A lysine on a β-strand of the hypersensitive response-inducing protein from leotiomyceta is the landmark of this site. The starting nanobody meets it with a glutamate and flanks it with phenylalanine rings. All the structures and binding outcomes here are computed predictions, not experimental measurements.

Target sequence: MKFSAVALFAAAASATAIFKVSDFTAACIAHSAQCSYEFNLASTSTGETTGVSCSAQVTSDGSLPAVTDGTCKESSRTWTVTKNDDGSLVLTASQQATPSSSSTGSHTIAASELEFQQTGASTQQVYTGAAAFVLTS

Starting nanobody: QVQLAETGGGLVQPGGARTLSCAASESLDSLAFIGWYRQAPGKPRELVAEIFLDGVGNYGDSLKGRFTISRDNAANTVNLQMNNLAPEDTALYYCNAHPAKKPSSQHYWGQGTQVTVSS

Predicted complex (target, then binder):
């Protein structure tokens, strides 16, 4: 049993920041079949501070759904949400960088940031984590 | 309400180096984005560098790799190391932060610290 103790800087491989997310909300609506995602999305490459508004309202069973065709107002940016088996969600956003390539970033929402809440007879999943975070590649 | 205080500005000769420091009134762990912007007279404010909770950094295009941003969690500061300074780097440098928690639509700005590179 010998030590390979050169892992001290193994985490030096840097992710690249692609987008900044702010005002992030995600919730299933009490007494409704609808869930919503809503956030602002700013590019790190253009220096923009305002970003664009992105949202979706999707029919679901009280749990936050996958999104395959997310759009943003007055923008070509697209986004998706994928659901992992462990209950986490992955938010991914993309923007075309050239006619044949895109800039893509993602962020994992841990299952611990998702909470089922009860409102009367309704039980619905709500995001309870940070409202701002970065999407990386 | 986040308060930000910049230090480290002043007069520098061309080719010189300088470190700016931004002290935050809240833990750096509560700030999703924190970084530096600058504004030269008659120009729009532009991004210099920013750092995120996970330690990822982002730099403005005009830096040519001369600037490095870092977090000092013990001092609760975000630092900008500036090397090989040129007259075009003369500007008022602002610290900027965005909270991680709601409401999160607001950026907070410091008062700025002047860096002047004399030719």
């Amino acid at each position: 049993m010998k030590f390979s103790a050169v892992a001290l800087f193994a985490a030096a491989a840097s992710a690249t920041a692609i987008f900044k997310v702010s005002d992030f909300t995600a919730a299933c609506i009490a007494h409704s079949a609808q869930c919503s995602y809503e956030f602002n999305l700013a590019s790190t490459s253009t220096g923009e501070t305002t970003g664009v508004s992105c949202s979706a309202q999707v029919t679901s069973d009280g749990s936050l759904p996958a999104v395959t065709d997310g759009t943003c107002k007055e923008s070509s940016r697209t986004w998706t949400v994928t659901k992992n088996d462990d209950g986490s969600l992955v938010l991914t956003a993309s923007q075309q960088a050239t006619p044949s390539s895109s800039s893509t970033g993602s962020h994992t929402i841990a299952a611990s940031e998702l909470e089922f809440q009860q409102t009367g007879a309704s039980t619905q999943q709500v995001y309870t984590g940070a409202a701002a975070f970065v999407l990386t590649s | 309400q986040v308060q930000l205080a910049e230090t480290g500005g002043g007069l520098v000769q061309p080719g010189g180096a300088r470190t700016l420091s931004c002290a935050a009134s809240e833990s750096l762990d509560s700030l999703a984005f924190i970084g530096w912007y600058r504004q030269a007279p008659g120009k729009p404010r532009e991004l210099v560098a920013e750092i995120f909770l996970d330690g990822v950094g982002n730099y403005g295009d005009s830096l040519k790799g001369r600037f490095t941003i870092s977090r000092d969690n013990a001092a609760n500061t975000v630092n900008l190391q500036m090397n090989n300074l040129a007259p075009e780097d003369t500007a008022l440098y602002y610290c900027n932060a965005h909270p991680a928690k709601k409401p999160s639509s607001q950026h907070y700005w410091g008062q700025g610290t002047q860096v002047t590179v004399s030719s």

Numbering runs sequentially along each chain, not by an antibody scheme. The lysine is target K20, and its binder partners are E50, F33 and F52. Each candidate is built on the best design so far, called the reference, and compared with it.

## Candidate 1

A32->F, N58->Q, H98->L and K102->M together are strongly disfavored by the calculation. In the reference, binder A32 in CDR1 rests against target A132, and binder N58 in CDR2 hydrogen-bonds to the backbone of target T44. The two CDR3 residues only graze the target. The variant cannot be placed reliably, and no single substitution can be blamed.

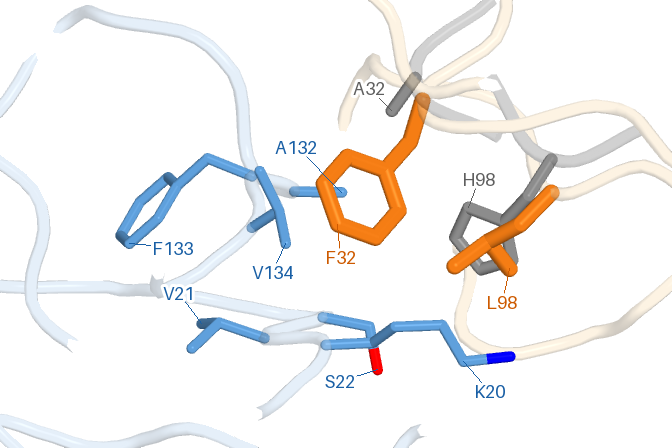
A32->F and H98->L near target K20, S22 and A132, with old side chains gray, new ones orange and target residues blue. The close-ups each come from a single predicted structure, whose polar contacts are dashed; the text goes by what most predictions agree on, which may be fewer bonds.

## Candidate 2

F33->D, H98->L, K102->P and S104->P give a poorer predicted binder. The ring of binder F33, in CDR1, lies against target K20, A132 and F133. Aspartate trades that packing for a salt bridge to the lysine, and binder E50 stops packing there too. Binder L98 picks up target A132, while the prolines contribute little contact. The new charge pair may not repay the lost ring, though the other substitutions cloud that reading.

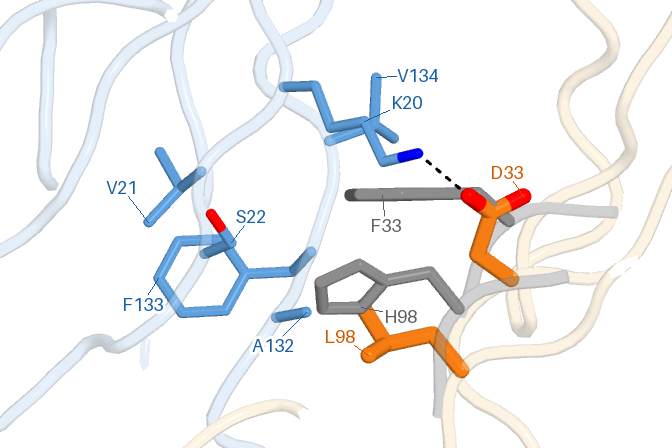
F33->D and H98->L beside target K20, A132 and F133.

## Candidate 3

The predicted effect of L53->S is negative. Neither side chain at this CDR2 position keeps a contact with the target, so the interface offers no explanation. An effect on the loop that presents binder F52 is possible.

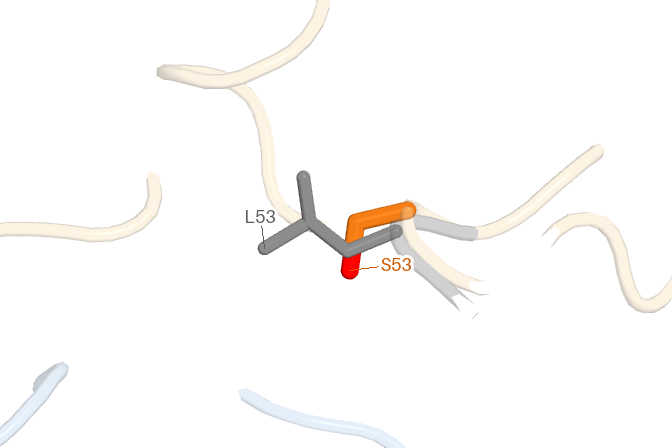
L53->S, with no target residue near enough to draw.

## Candidate 4

A100->I, K101->Y, S104->N and S105->Y, all in CDR3, make a much poorer predicted binder. Binder I100 keeps the main-chain hydrogen bonds to target A131 and A132 and adds packing on A130, while binder Y101 settles against target G129 and A130. The hydrogen bond to target D23 passes from the backbone of binder residue 105 to that of 104. These look mostly like gains and do not account for the result.

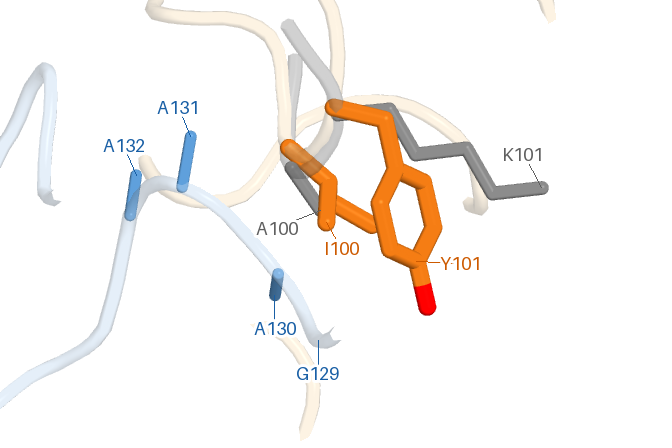
A100->I and K101->Y along target G129 to A132.

## Candidate 5

V56->I is favored by the calculation and joins the reference. In CDR2, the valine touches target A15 and A17, whereas isoleucine packs only against A15. Elsewhere, binder H107 gains a hydrogen bond to the backbone of target T49. A slightly larger aliphatic group may suit this small nonpolar patch, but the benefit could also be indirect.

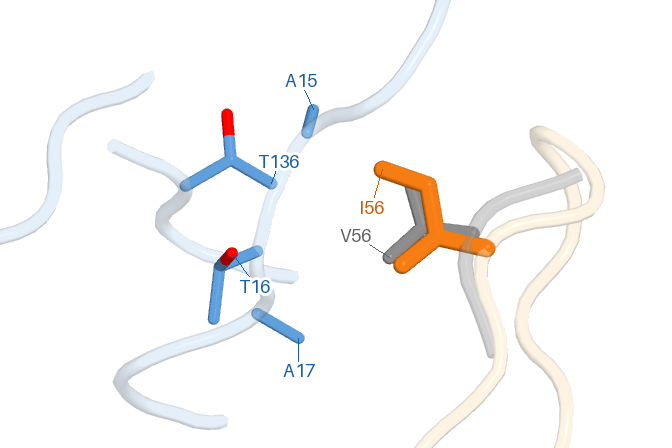
V56->I near target A15, A17 and T136.

## Candidate 6

E50->D has a large negative predicted effect. The shorter CDR2 acid still forms the salt bridge with target K20 but no longer packs against it. Hydrogen bonds also disappear between binder Y37 and target G47, and between binder A100 and target A132. Glutamate's extra methylene probably lets the charges meet while the rest of the interface stays seated.

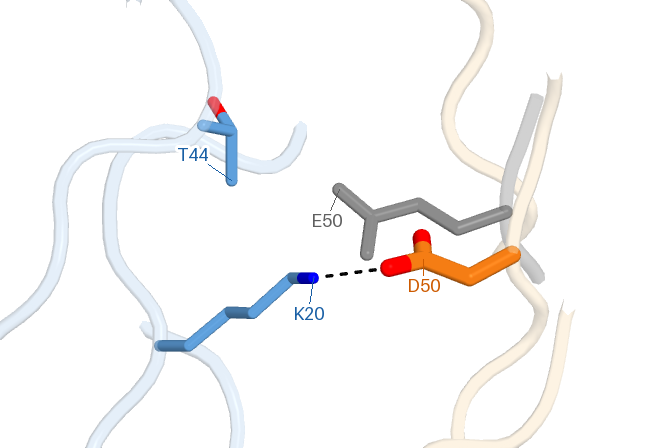
E50->D with target K20 and T44.

## Candidate 7

With A100->M, the design is a poorer predicted binder. The main-chain bonds to target A131 and A132 survive, methionine reaches target A130, and other CDR3 residues gain contacts with target D23 and T25. However, binder Y37 loses its bond to target G47. Since position 100 works through its backbone, extra bulk may simply shift the binder, which would also fit the isoleucine in candidate 4.

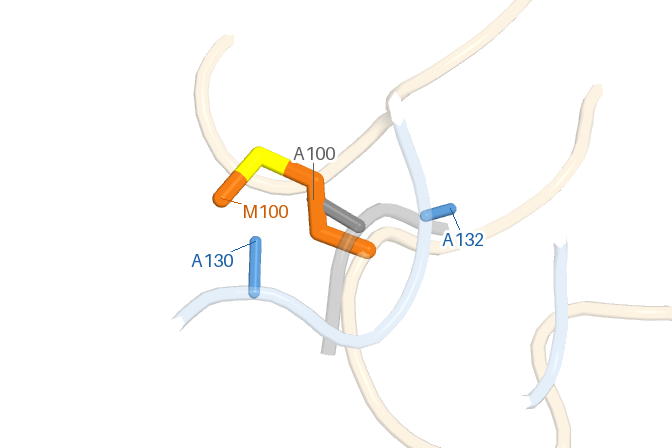
A100->M next to target A130 and A132.

## Candidate 8

F52->V, N58->S, H98->L and S105->I, as a set, are strongly disfavored by the calculation. In the reference, binder F52 spans target A17, K20 and V134, and binder N58 holds target T44, while the other two positions are marginal. Shortening both CDR2 side chains plausibly removes that support, but there is no trustworthy model of the new complex to check.

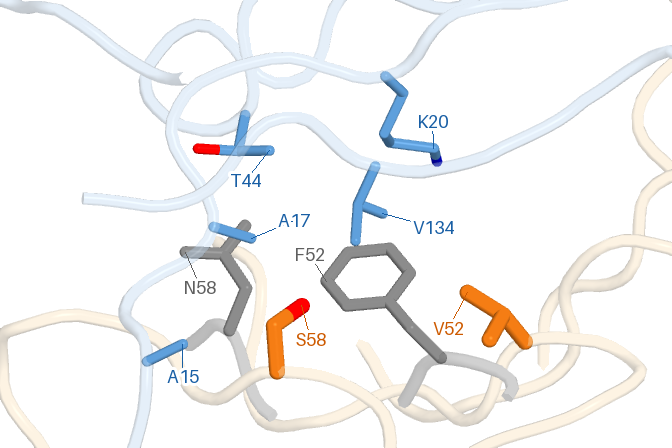
F52->V and N58->S near target A17, K20, T44 and V134.

## Candidate 9

F33->I is disfavored by the calculation. Isoleucine only brushes target K20 and gives up the ring's contacts with A132 and F133. Binder framework residues Y37 and L47 also lose their hold on the target loop carrying G47 and T49, although some new packing appears elsewhere. Hydrophobicity alone seems insufficient, perhaps because a branched side chain lacks the reach and flat face of a ring.

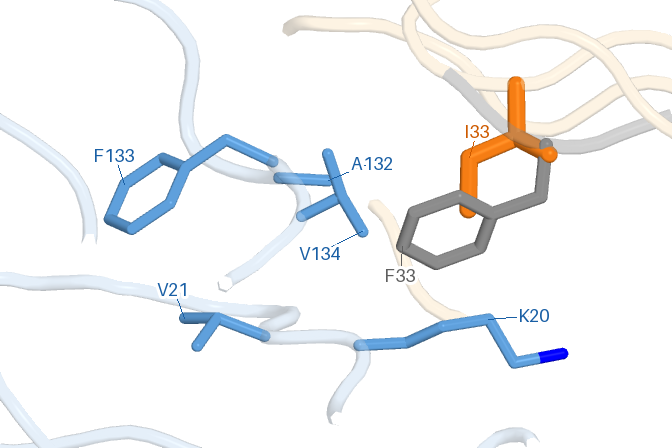
F33->I among target K20, A132 and F133.

## Candidate 10

N58->D yields a much poorer predicted binder. Asparagine packs against target T44 and hydrogen-bonds to its backbone, but aspartate hardly engages it. The bonds from binder Y37 and H107 to the target backbone at G47 and T49 go as well. An amide can donate a hydrogen bond to a carbonyl and a carboxylate cannot, which is a likely reason why such similar shapes behave so differently.

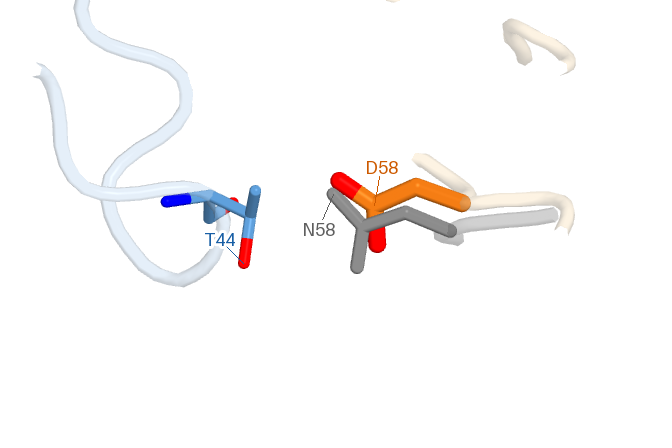
N58->D beside target T44.

## Candidate 11

For F33->R, the predicted effect is strongly negative. The ring that covers target K20, A132 and F133 is gone, and no dependable binding arrangement emerges. Arginine would bring a positive charge next to the lysine and into otherwise largely nonpolar surroundings, a plausible mismatch.

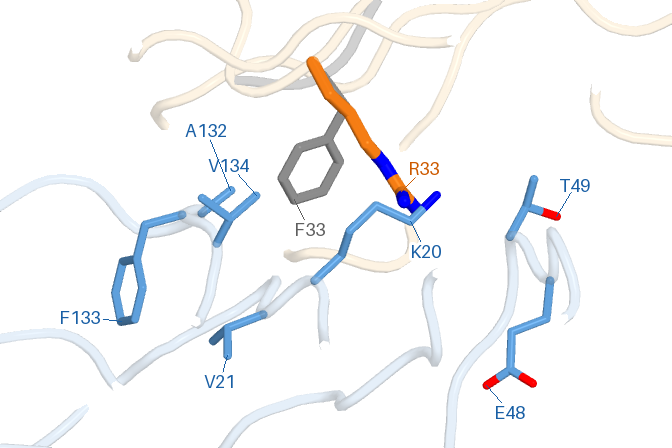
F33->R laid onto the earlier design's pose, with target K20, E48, A132 and F133.

## Candidate 12

Combining F33->S, D54->N, P103->R and Q106->D gives a far poorer predicted binder. Of the replaced binder residues, only F33 has substantial contacts: D54 skims target V134 and T136, and the others have no lasting partner. Loss of the ring is the natural suspect, but the substitutions are not separated and the variant's placement is uncertain.

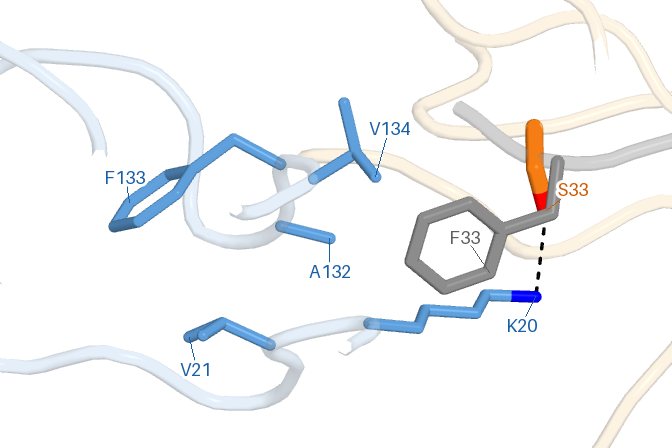
F33->S facing target K20, A132 and F133.

## Candidate 13

F33->Y is heavily disfavored by the calculation. Tyrosine stays against target K20 but loses A132 and F133. Binder E50 also stops packing on the lysine, and binder H107 loses its bond to target T49. The added hydroxyl may have neither room nor a partner here. Taken together, the variants at 33 suggest a need for a flat, wholly nonpolar ring.

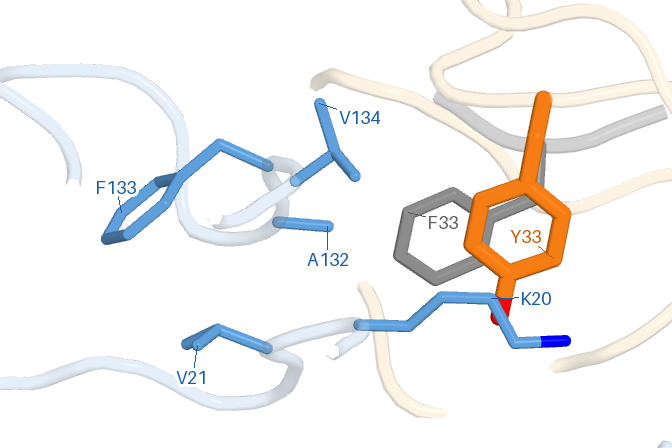
F33->Y with target K20, V21, A132 and F133.

## Candidate 14

H107->Y makes a better predicted binder and is carried forward. This CDR3 position still packs against target T49, but its hydrogen bond moves from the T49 backbone to target K20. Tyrosine is longer than histidine, and its hydroxyl can accept a bond from the lysine's ammonium group. That additional partner for the lysine probably explains the gain.

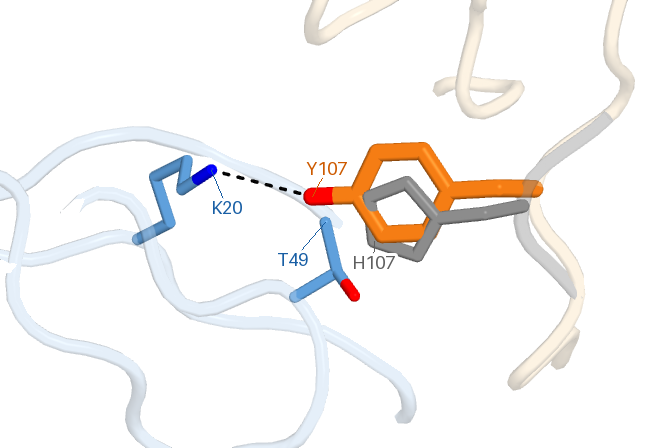
H107->Y with target K20 and T49.

## Candidate 15

D54->L, K101->Y, K102->P and S105->R have a positive predicted effect, and all four enter the reference. The old residues make only glancing contacts. Binder R105 now forms a salt bridge with target D23, packs against D23 and N40, and hydrogen-bonds to target S53. Binder Y101 lies over target G129 and A130, bonding to the A130 backbone, as such small residues leave the main chain accessible.

Binder L54 has no stable contact and P102 very little, though proline may stiffen the loop. Neighboring P103 gains packing on target D23, T25 and A131, while binder A100 loses its bond to target A132. The arginine and tyrosine are attractive explanations, but neither is tested alone, and K101->Y is also part of the disfavored candidate 4.

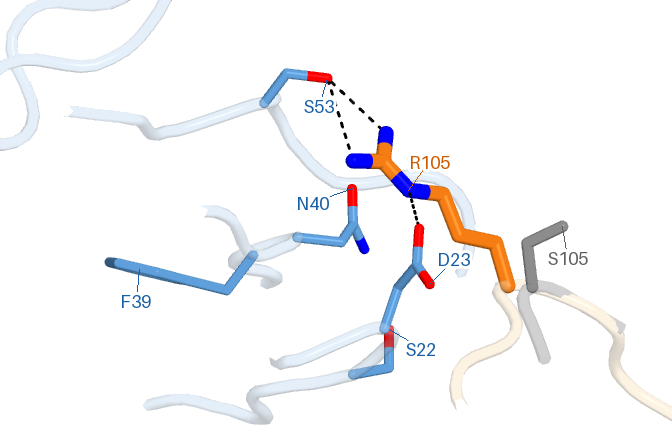
S105->R near target D23, N40 and S53.

## Candidate 16

A32->Y, F52->N, Y101->V and S104->H are strongly disfavored by the calculation. All four positions touch the target in the reference, including binder S104, whose backbone bonds to target D23. The variant has no reliable placement. Crowding at target A132 and loss of the binder's rings at 52 and 101 are reasonable guesses that cannot be told apart.

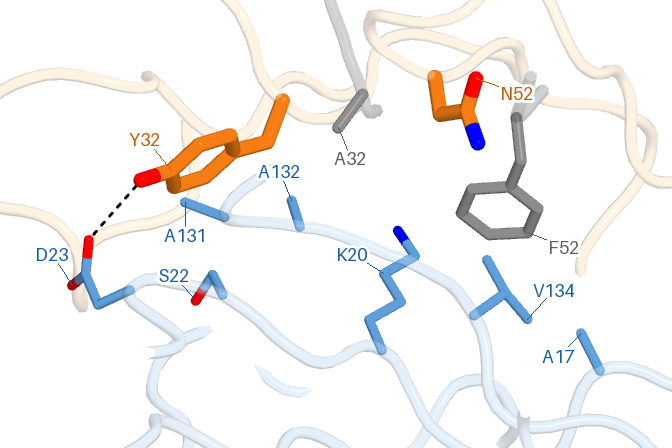
A32->Y and F52->N near target A17, K20, A132 and V134.

## What the predictions favor

The best design is candidate 15, a far better predicted binder than the start. It carries D54->L, V56->I, K101->Y, K102->P, S105->R and H107->Y.

Final nanobody: QVQLAETGGGLVQPGGARTLSCAASESLDSLAFIGWYRQAPGKPRELVAEIFLLGIGNYGDSLKGRFTISRDNAANTVNLQMNNLAPEDTALYYCNAHPAYPPSRQYYWGQGTQVTVSS

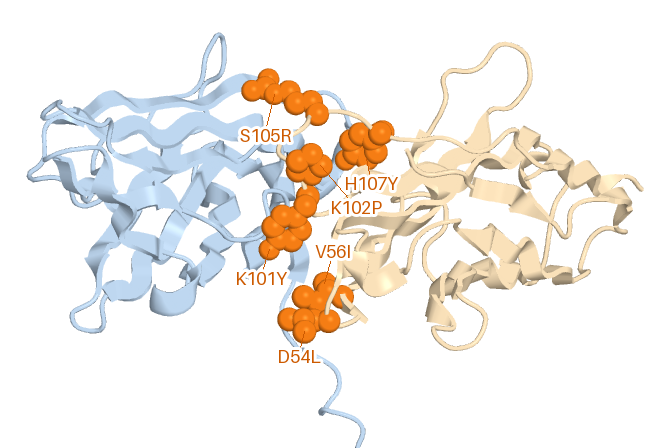
The whole final complex, with the target pale blue, the binder pale orange and side chains that differ from the start as orange spheres.

The predictions favor a binder that surrounds target K20, with phenylalanines at 33 and 52 for packing, a full-length glutamate at 50 for the salt bridge and tyrosine at 107 for a hydrogen bond. Single substitutions support the choices at 33, 50 and 107, while F52 is tested only in groups. In CDR2, they also favor asparagine at 58 against the backbone of target T44, and isoleucine at 56 against target A15.

In CDR3, the favored arrangement keeps a small residue at 100 for main-chain pairing with target A131. It adds tyrosine at 101 over target G129 and A130, and arginine at 105 facing target D23, although these are supported only as part of a set.

The calculations argue against charge, branching or a hydroxyl at binder position 33, a shorter acid at 50, aspartate at 58 and bulk at 100, and more tentatively against bulk at 32. Serine at 53 is also disfavored despite having no steady contact, so a position off the interface is not necessarily free to change.